# Tuning a minibinder against an HxlR-like protein

The starting design is an 88-residue minibinder that lays two helices against a largely helical surface of its target, an HxlR-like helix-turn-helix family protein from Pseudomonadota. Every structure and effect on binding described here comes from computation, not experiment.

Target sequence: MMVVGSLAQGPMRYNHILRAVEGISQRMLTLTLKGLEQDGLVTRTMYPTIPPRVDYELTELGRLLIVPLQSLYDWATQHRPAMLAAREAFAEKEREAASQRARFTAPK

Starting design: HMSAAAKRASIRRFARIVARVLRQEVVSLYRLKGSKKQKRKLRRLGKKIIRRAVKFYVRRFGGSEELAEELAEEEMAELDAALDAEDQ

Folding the sequences together gives this model.
Amino acid sequence: MMVVGSLAQGPMRYNHILRAVEGISQRMLTLTLKGLEQDGLVTRTMYPTIPPRVDYELTELGRLLIVPLQSLYDWATQHRPAMLAAREAFAEKEREAASQRARFTAPK
Amino acid sequence: HMSAAAKRASIRRFARIVARVLRQEVVSLYRLKGSKKQKRKLRRLGKKIIRRAVKFYVRRFGGSEELAEELAEEEMAELDAALDAEDQ
């Protein structure tokens, strides 16, 4: 989602996408771009500059995804605080359960 | 010049790619463990978005309305299956 959204404004270099997509690792970005290219949603273009410049750009097919992905992103943004609060409440419950189990378990 | 069968197969392939990308995003949001109400809303929204995108794509590439409906139904069912698996 974030990678396609980042390319909506035009071609971008790998490192610009990496900085634009918060929290994505280089490994995940590389795999994502490779998958998008294999699916025909992104093109990779190398320019013979010094050093070589590589741009990633949405294809026409890839651009068809912008609107539906934006709809998902808008929903997620609107509900993110509530979803994070539920996630935090669940994580606290799991820590409490784990602490109780550790109390009944033989020492390591 | 593509045969009618080859055109239909090409349209199916691209519609499935579009739907898979959207499904992966819906699943990612679903894993955030929102309330049951939020999960139901997300499921309905995801199916609506996939249906709309698949039908738009099929129409854009010259597919019949029958094909558009068939593929949209298939991909909405794929989303339901993926979300049901997350609930396991």

On binder helix 1, F14, V18, V21, L22, V26 and L29 follow a strip of target leucines: L61, L65, L69 and L72. At one end, binder I17 and R20 meet target D39; at the other, binder L32 reaches target M83. Helix 2 runs alongside, covering target W75, P68 and L64.

## Step 1: V21->I

Q: What does V21->I do on helix 1?

A: Predicted binding is about the same, so valine stays. Isoleucine keeps the contact with target L65 and also reaches M1, while binder F61 comes against target L61. The extra carbon seems tolerated, but the added contacts bring no clear benefit.

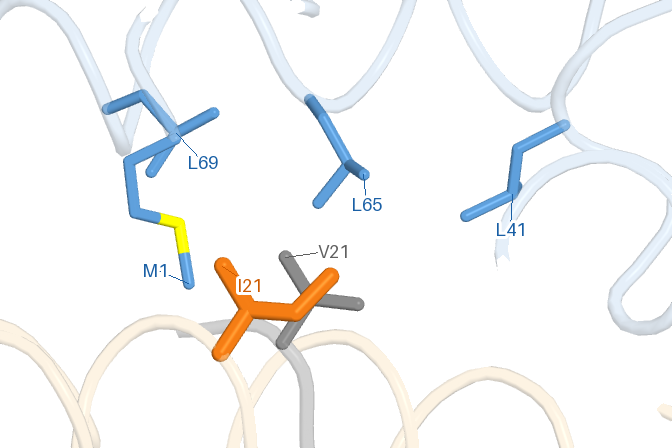
Binder V21->I, with the old side chain gray, the new one orange, and target M1, L41, L65 and L69 blue. Dashes in these pictures mark polar contacts in a single prediction; the description keeps to bonds found in a majority of the models.

## Step 2: R20->V

Q: How does R20->V, also on helix 1, fare?

A: It is computed to be unfavorable and is dropped. Arginine forms a salt bridge with target D39, which a short, uncharged valine cannot make. The variant has no reliable placement on the target, so the lost charge pair is an inferred cause.

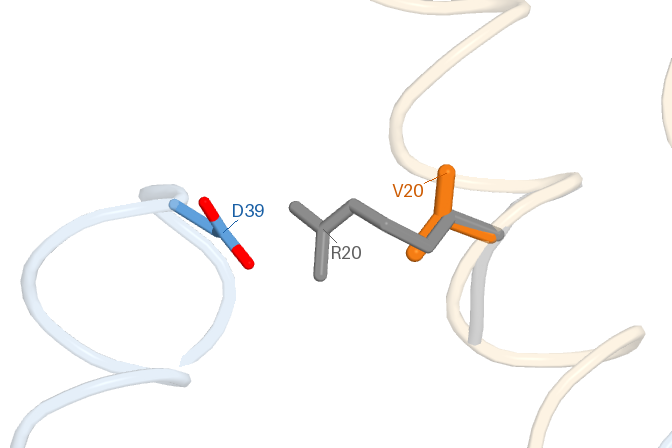
Binder R20->V, laid onto the earlier design's pose, beside target D39.

## Step 3: E25->Y

Q: What if E25->Y puts a ring on helix 1?

A: This variant is predicted to bind more weakly, and glutamate remains. Glutamate hydrogen-bonds to the backbone of target M1 and lies against M1 and L69. Tyrosine may be too bulky to take its place, though its position is uncertain.

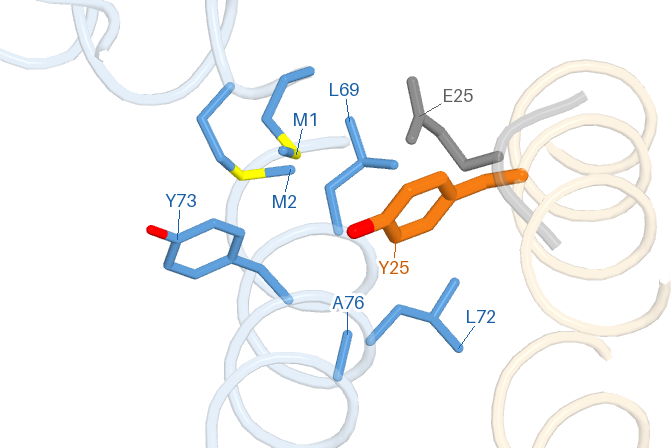
Binder E25->Y among target M1, M2, L69, L72, Y73 and A76.

## Step 4: L32->S

Q: What follows from L32->S at the end of helix 1?

A: The mutation is expected to hurt and is not kept. Leucine rests on target M83, a natural pairing of nonpolar side chains. The variant's contacts are unclear, but small, polar serine probably leaves that methionine uncovered.

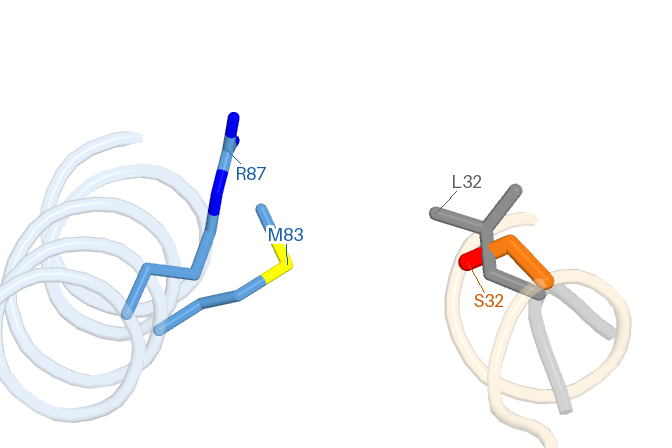
Binder L32->S near target M83 and R87.

## Step 5: Y57->V

Q: How does helix 2 take Y57->V?

A: The variant is predicted to bind far more tightly and becomes the working design. Valine touches target L61 and L64, just as tyrosine does. At the far end of the interface, the backbone of binder L32 gains a hydrogen bond to target R80, and binder Q38 gains one to the backbone of target H79. A compact side chain may let the whole binder settle more snugly.

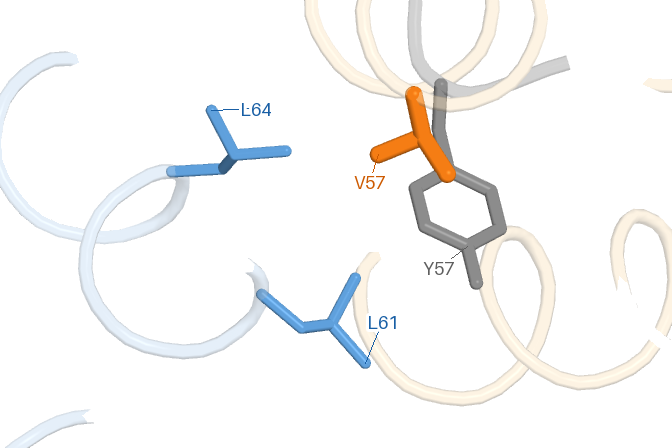
Binder Y57->V with target L61 and L64.

## Step 6: R60->E

Q: What happens when R60->E reverses a charge on helix 2?

A: It is computed to be strongly unfavorable, so arginine stays. In the working design, binder R60 lies against target E60 and forms a salt bridge with it. The variant cannot be placed with certainty, but two facing glutamates would likely repel.

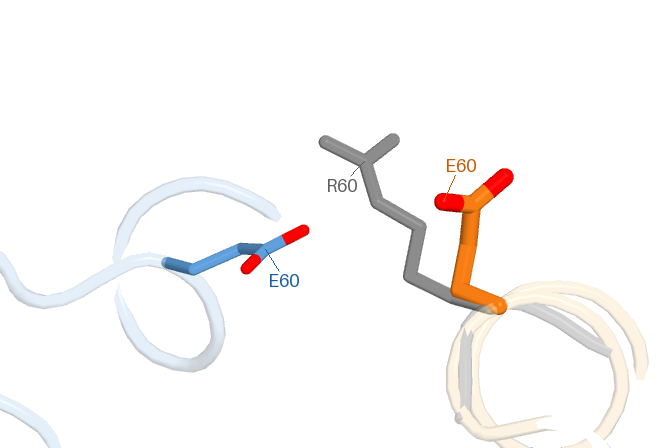
Binder R60->E, overlaid on the earlier pose, beside target E60.

## Step 7: L22->F

Q: What is the effect of L22->F on helix 1?

A: The result is expected to be a much weaker binder and is set aside. Leucine nestles among target L65, P68 and L69, in the middle of the interface. Phenylalanine is also nonpolar, but its rigid ring may not fit there; no dependable arrangement emerges to confirm this.

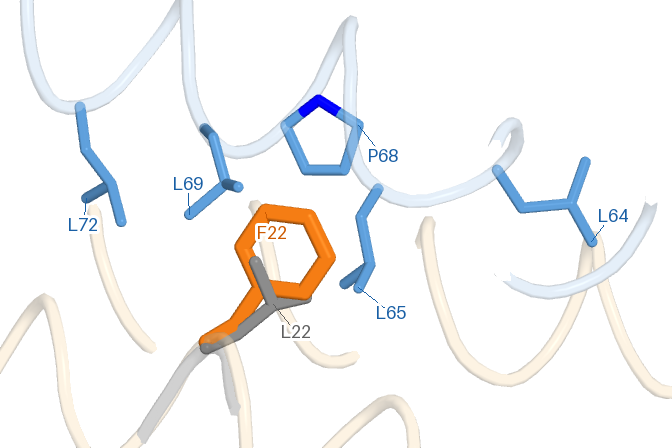
Binder L22->F, overlaid on the earlier pose, among target L64, L65, P68, L69 and L72.

## Step 8: L32->Q

Q: How does L32->Q compare with the working design?

A: It is predicted to bind far more weakly, and leucine is retained. Leucine covers target M83 while its backbone bonds to target R80. Glutamine's contacts are uncertain, but with serine also unfavorable, the position appears to need nonpolar character and not merely length.

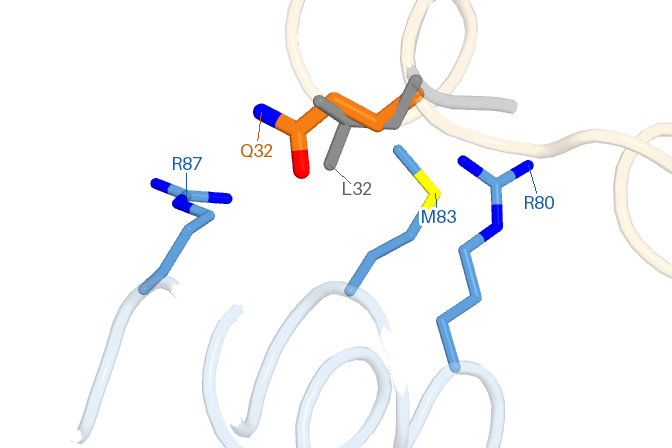
Binder L32->Q, set on the earlier pose, with target R80, M83 and R87.

## Step 9: L29->A

Q: What comes of L29->A on helix 1?

A: This is expected to hurt greatly and is discarded. Leucine spans target L72 and A76. Alanine's lone methyl group would probably leave a gap there, although the variant's fit is unresolved.

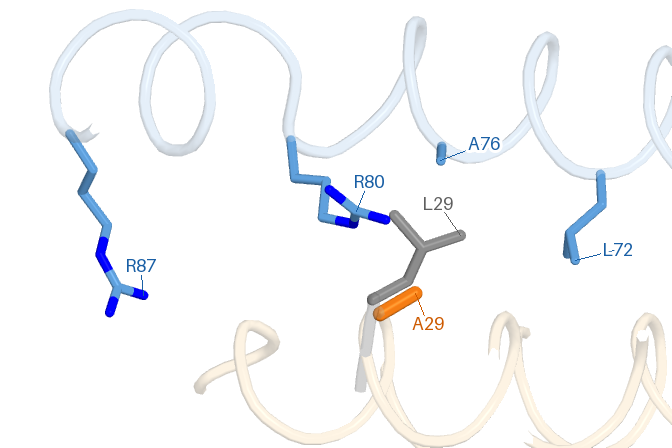
Binder L29->A with target L72, A76, R80 and R87.

## Step 10: I17->F

Q: And I17->F, earlier along helix 1?

A: Much weaker binding is predicted, so isoleucine stays. It sits against target D39 and the loop residue L41. An aromatic ring may crowd that corner, but the modelled complex is too uncertain to show it.

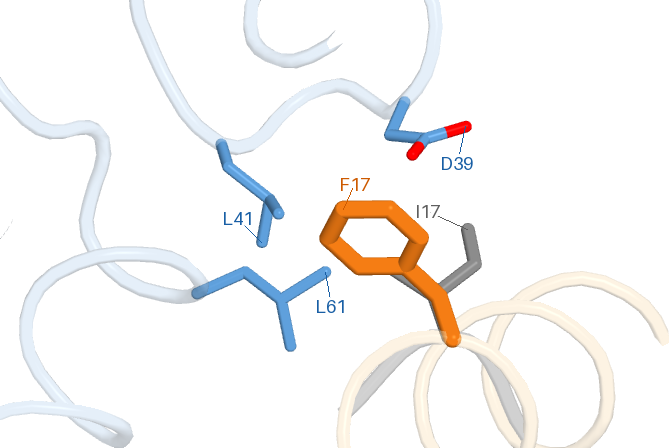
Binder I17->F, laid onto the earlier pose, with target D39, L41 and L61.

## Step 11: I17->R

Q: What does I17->R do at the same position?

A: It is computed to be highly unfavorable and is dropped. Arginine could in principle pair with target D39, yet no trustworthy binding arrangement results. Taken with phenylalanine, this suggests that the space beside target D39 and L41 suits a compact, nonpolar side chain like isoleucine.

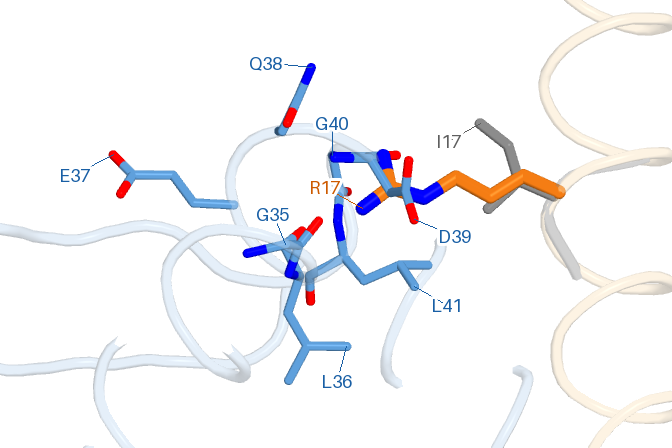
Binder I17->R, set on the earlier pose, beside target residues G35 through L41.

## Step 12: I49->R

Q: How does I49->R fare in the middle of helix 2?

A: The variant is expected to be a far weaker binder and goes no further. Isoleucine fits against target P68, S71 and L72. Where arginine would lie is unclear, but burying a long, charged side chain in this mostly nonpolar patch is probably costly.

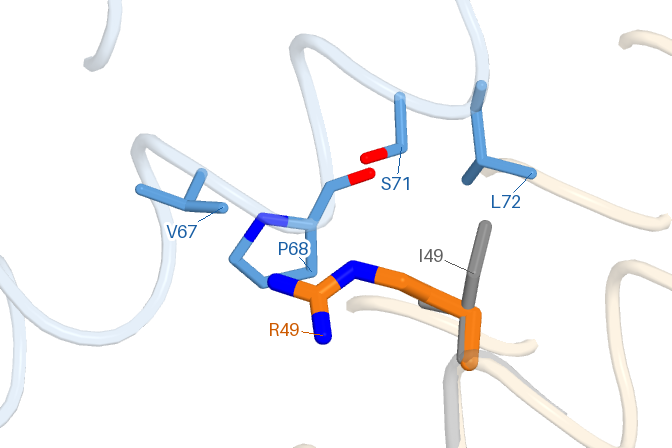
Binder I49->R, overlaid on the earlier pose, with target V67, P68, S71 and L72.

## Step 13: Q38->K

Q: What about Q38->K, near the start of binder helix 2?

A: It is expected to hurt badly, and glutamine is kept. Glutamine hydrogen-bonds to the backbone of target H79. Lysine may fail to reproduce that bond and could be repelled by target R80, though the variant lacks a reliable structure to check either idea.

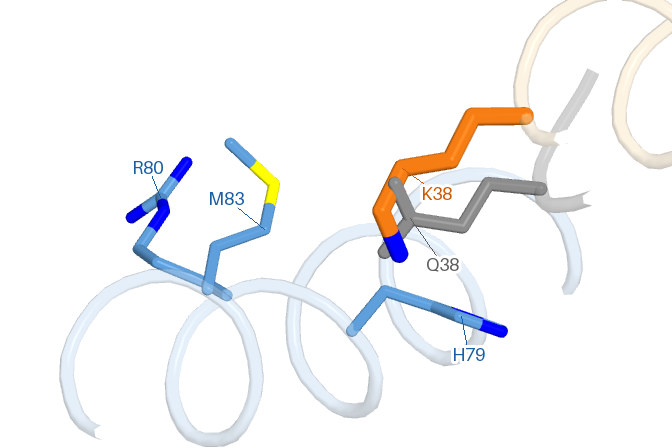
Binder Q38->K near target H79, R80 and M83.

## Step 14: V21->M

Q: What does V21->M bring to helix 1?

A: The variant is predicted to bind more weakly, so valine remains. Methionine preserves valine's contact with target L65 and adds L41, so the contacts alone do not explain the loss. Since isoleucine is tolerated, the site may prefer a short, branched side chain to a long, flexible one.

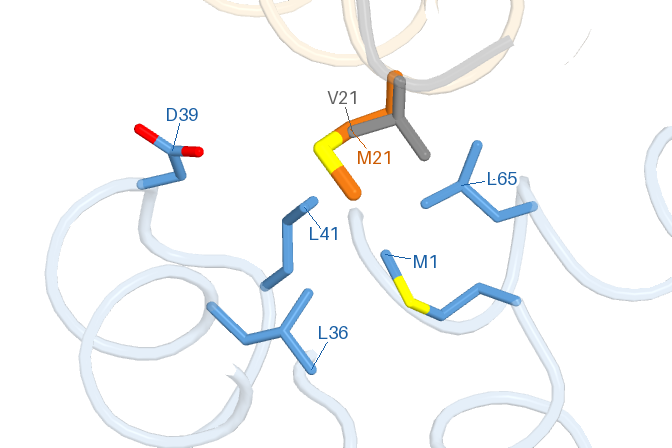
Binder V21->M among target M1, L36, D39, L41 and L65.

## Step 15: K41->S

Q: What follows from K41->S on binder helix 2?

A: The mutation is expected to help and joins Y57->V in the working design. Lysine only grazes target W75, whereas serine forms a hydrogen bond with it. Binder Q38 and L45 gain contacts with target H79 and L72, respectively, while the two hydrogen bonds acquired in step 5 disappear. The new bond and added packing plausibly outweigh those losses.

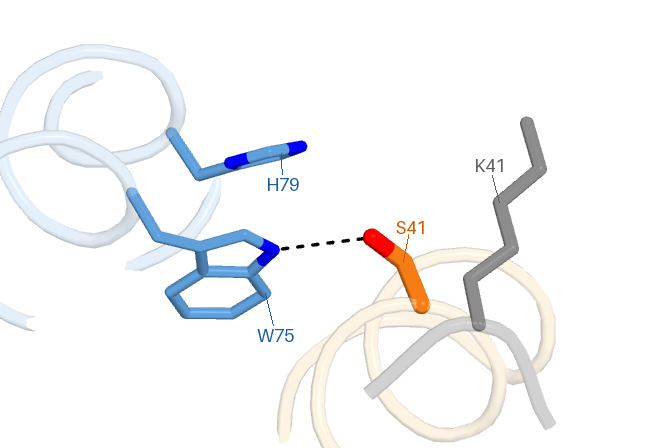
Binder K41->S with target W75 and H79.

## Step 16: F56->K

Q: How does helix 2 respond to F56->K?

A: It is computed to be favorable and is carried forward. Both side chains lie against target L64, so the contacts offer no clear explanation. Lysine's carbon chain may cover the leucine adequately, while its charged tip suits the surrounding water better than a ring does.

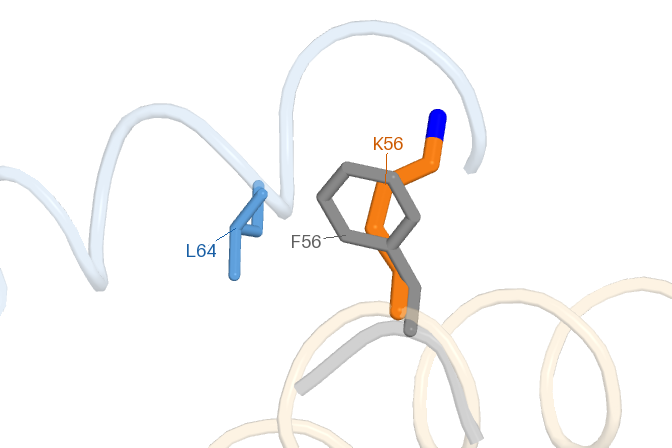
Binder F56->K beside target L64.

## The resulting design

The best design of the series combines K41->S, F56->K and Y57->V. It is predicted to bind far more tightly than the starting design, and its interface is modelled with confidence. In that model, binder Q38 again hydrogen-bonds to the backbone of target H79.

Final design: HMSAAAKRASIRRFARIVARVLRQEVVSLYRLKGSKKQKRSLRRLGKKIIRRAVKKVVRRFGGSEELAEELAEEEMAELDAALDAEDQ

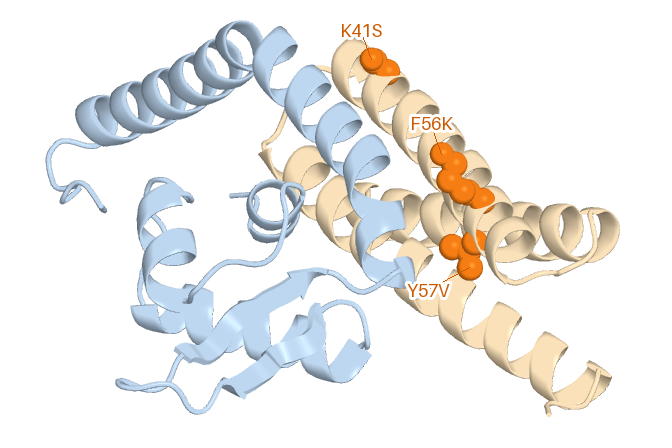
The whole final complex, with the target pale blue, the binder pale orange, and the side chains changed by K41->S, F56->K and Y57->V as orange spheres.

## What this target wants from a binder

The predictions favor a core of well-sized aliphatic side chains along the target's leucine-rich face: binder I17, L22, L29, L32 and I49, with valine or isoleucine at 21. Beside target L64, they prefer valine to tyrosine at binder position 57 and lysine to phenylalanine at 56. Binder F14, V18, V26, L42 and L45 also line the interface, but are not varied here.

Around the core, the predictions favor matched polar groups. Binder R20 and R60 pair with target D39 and E60, binder Q38 bonds to the backbone of target H79, and binder S41 bonds to target W75. Glutamate is preferred to tyrosine at binder position 25, beside target L69.

The changes to avoid, by the same predictions, are rings at binder positions 17 and 22, methionine at 21, arginine at 17 or 49, shrinking L29, making L32 polar, lysine at 38, and giving up either salt bridge. Fit appears to matter more than bulk, since a side chain that reaches more of the target does not necessarily improve computed binding.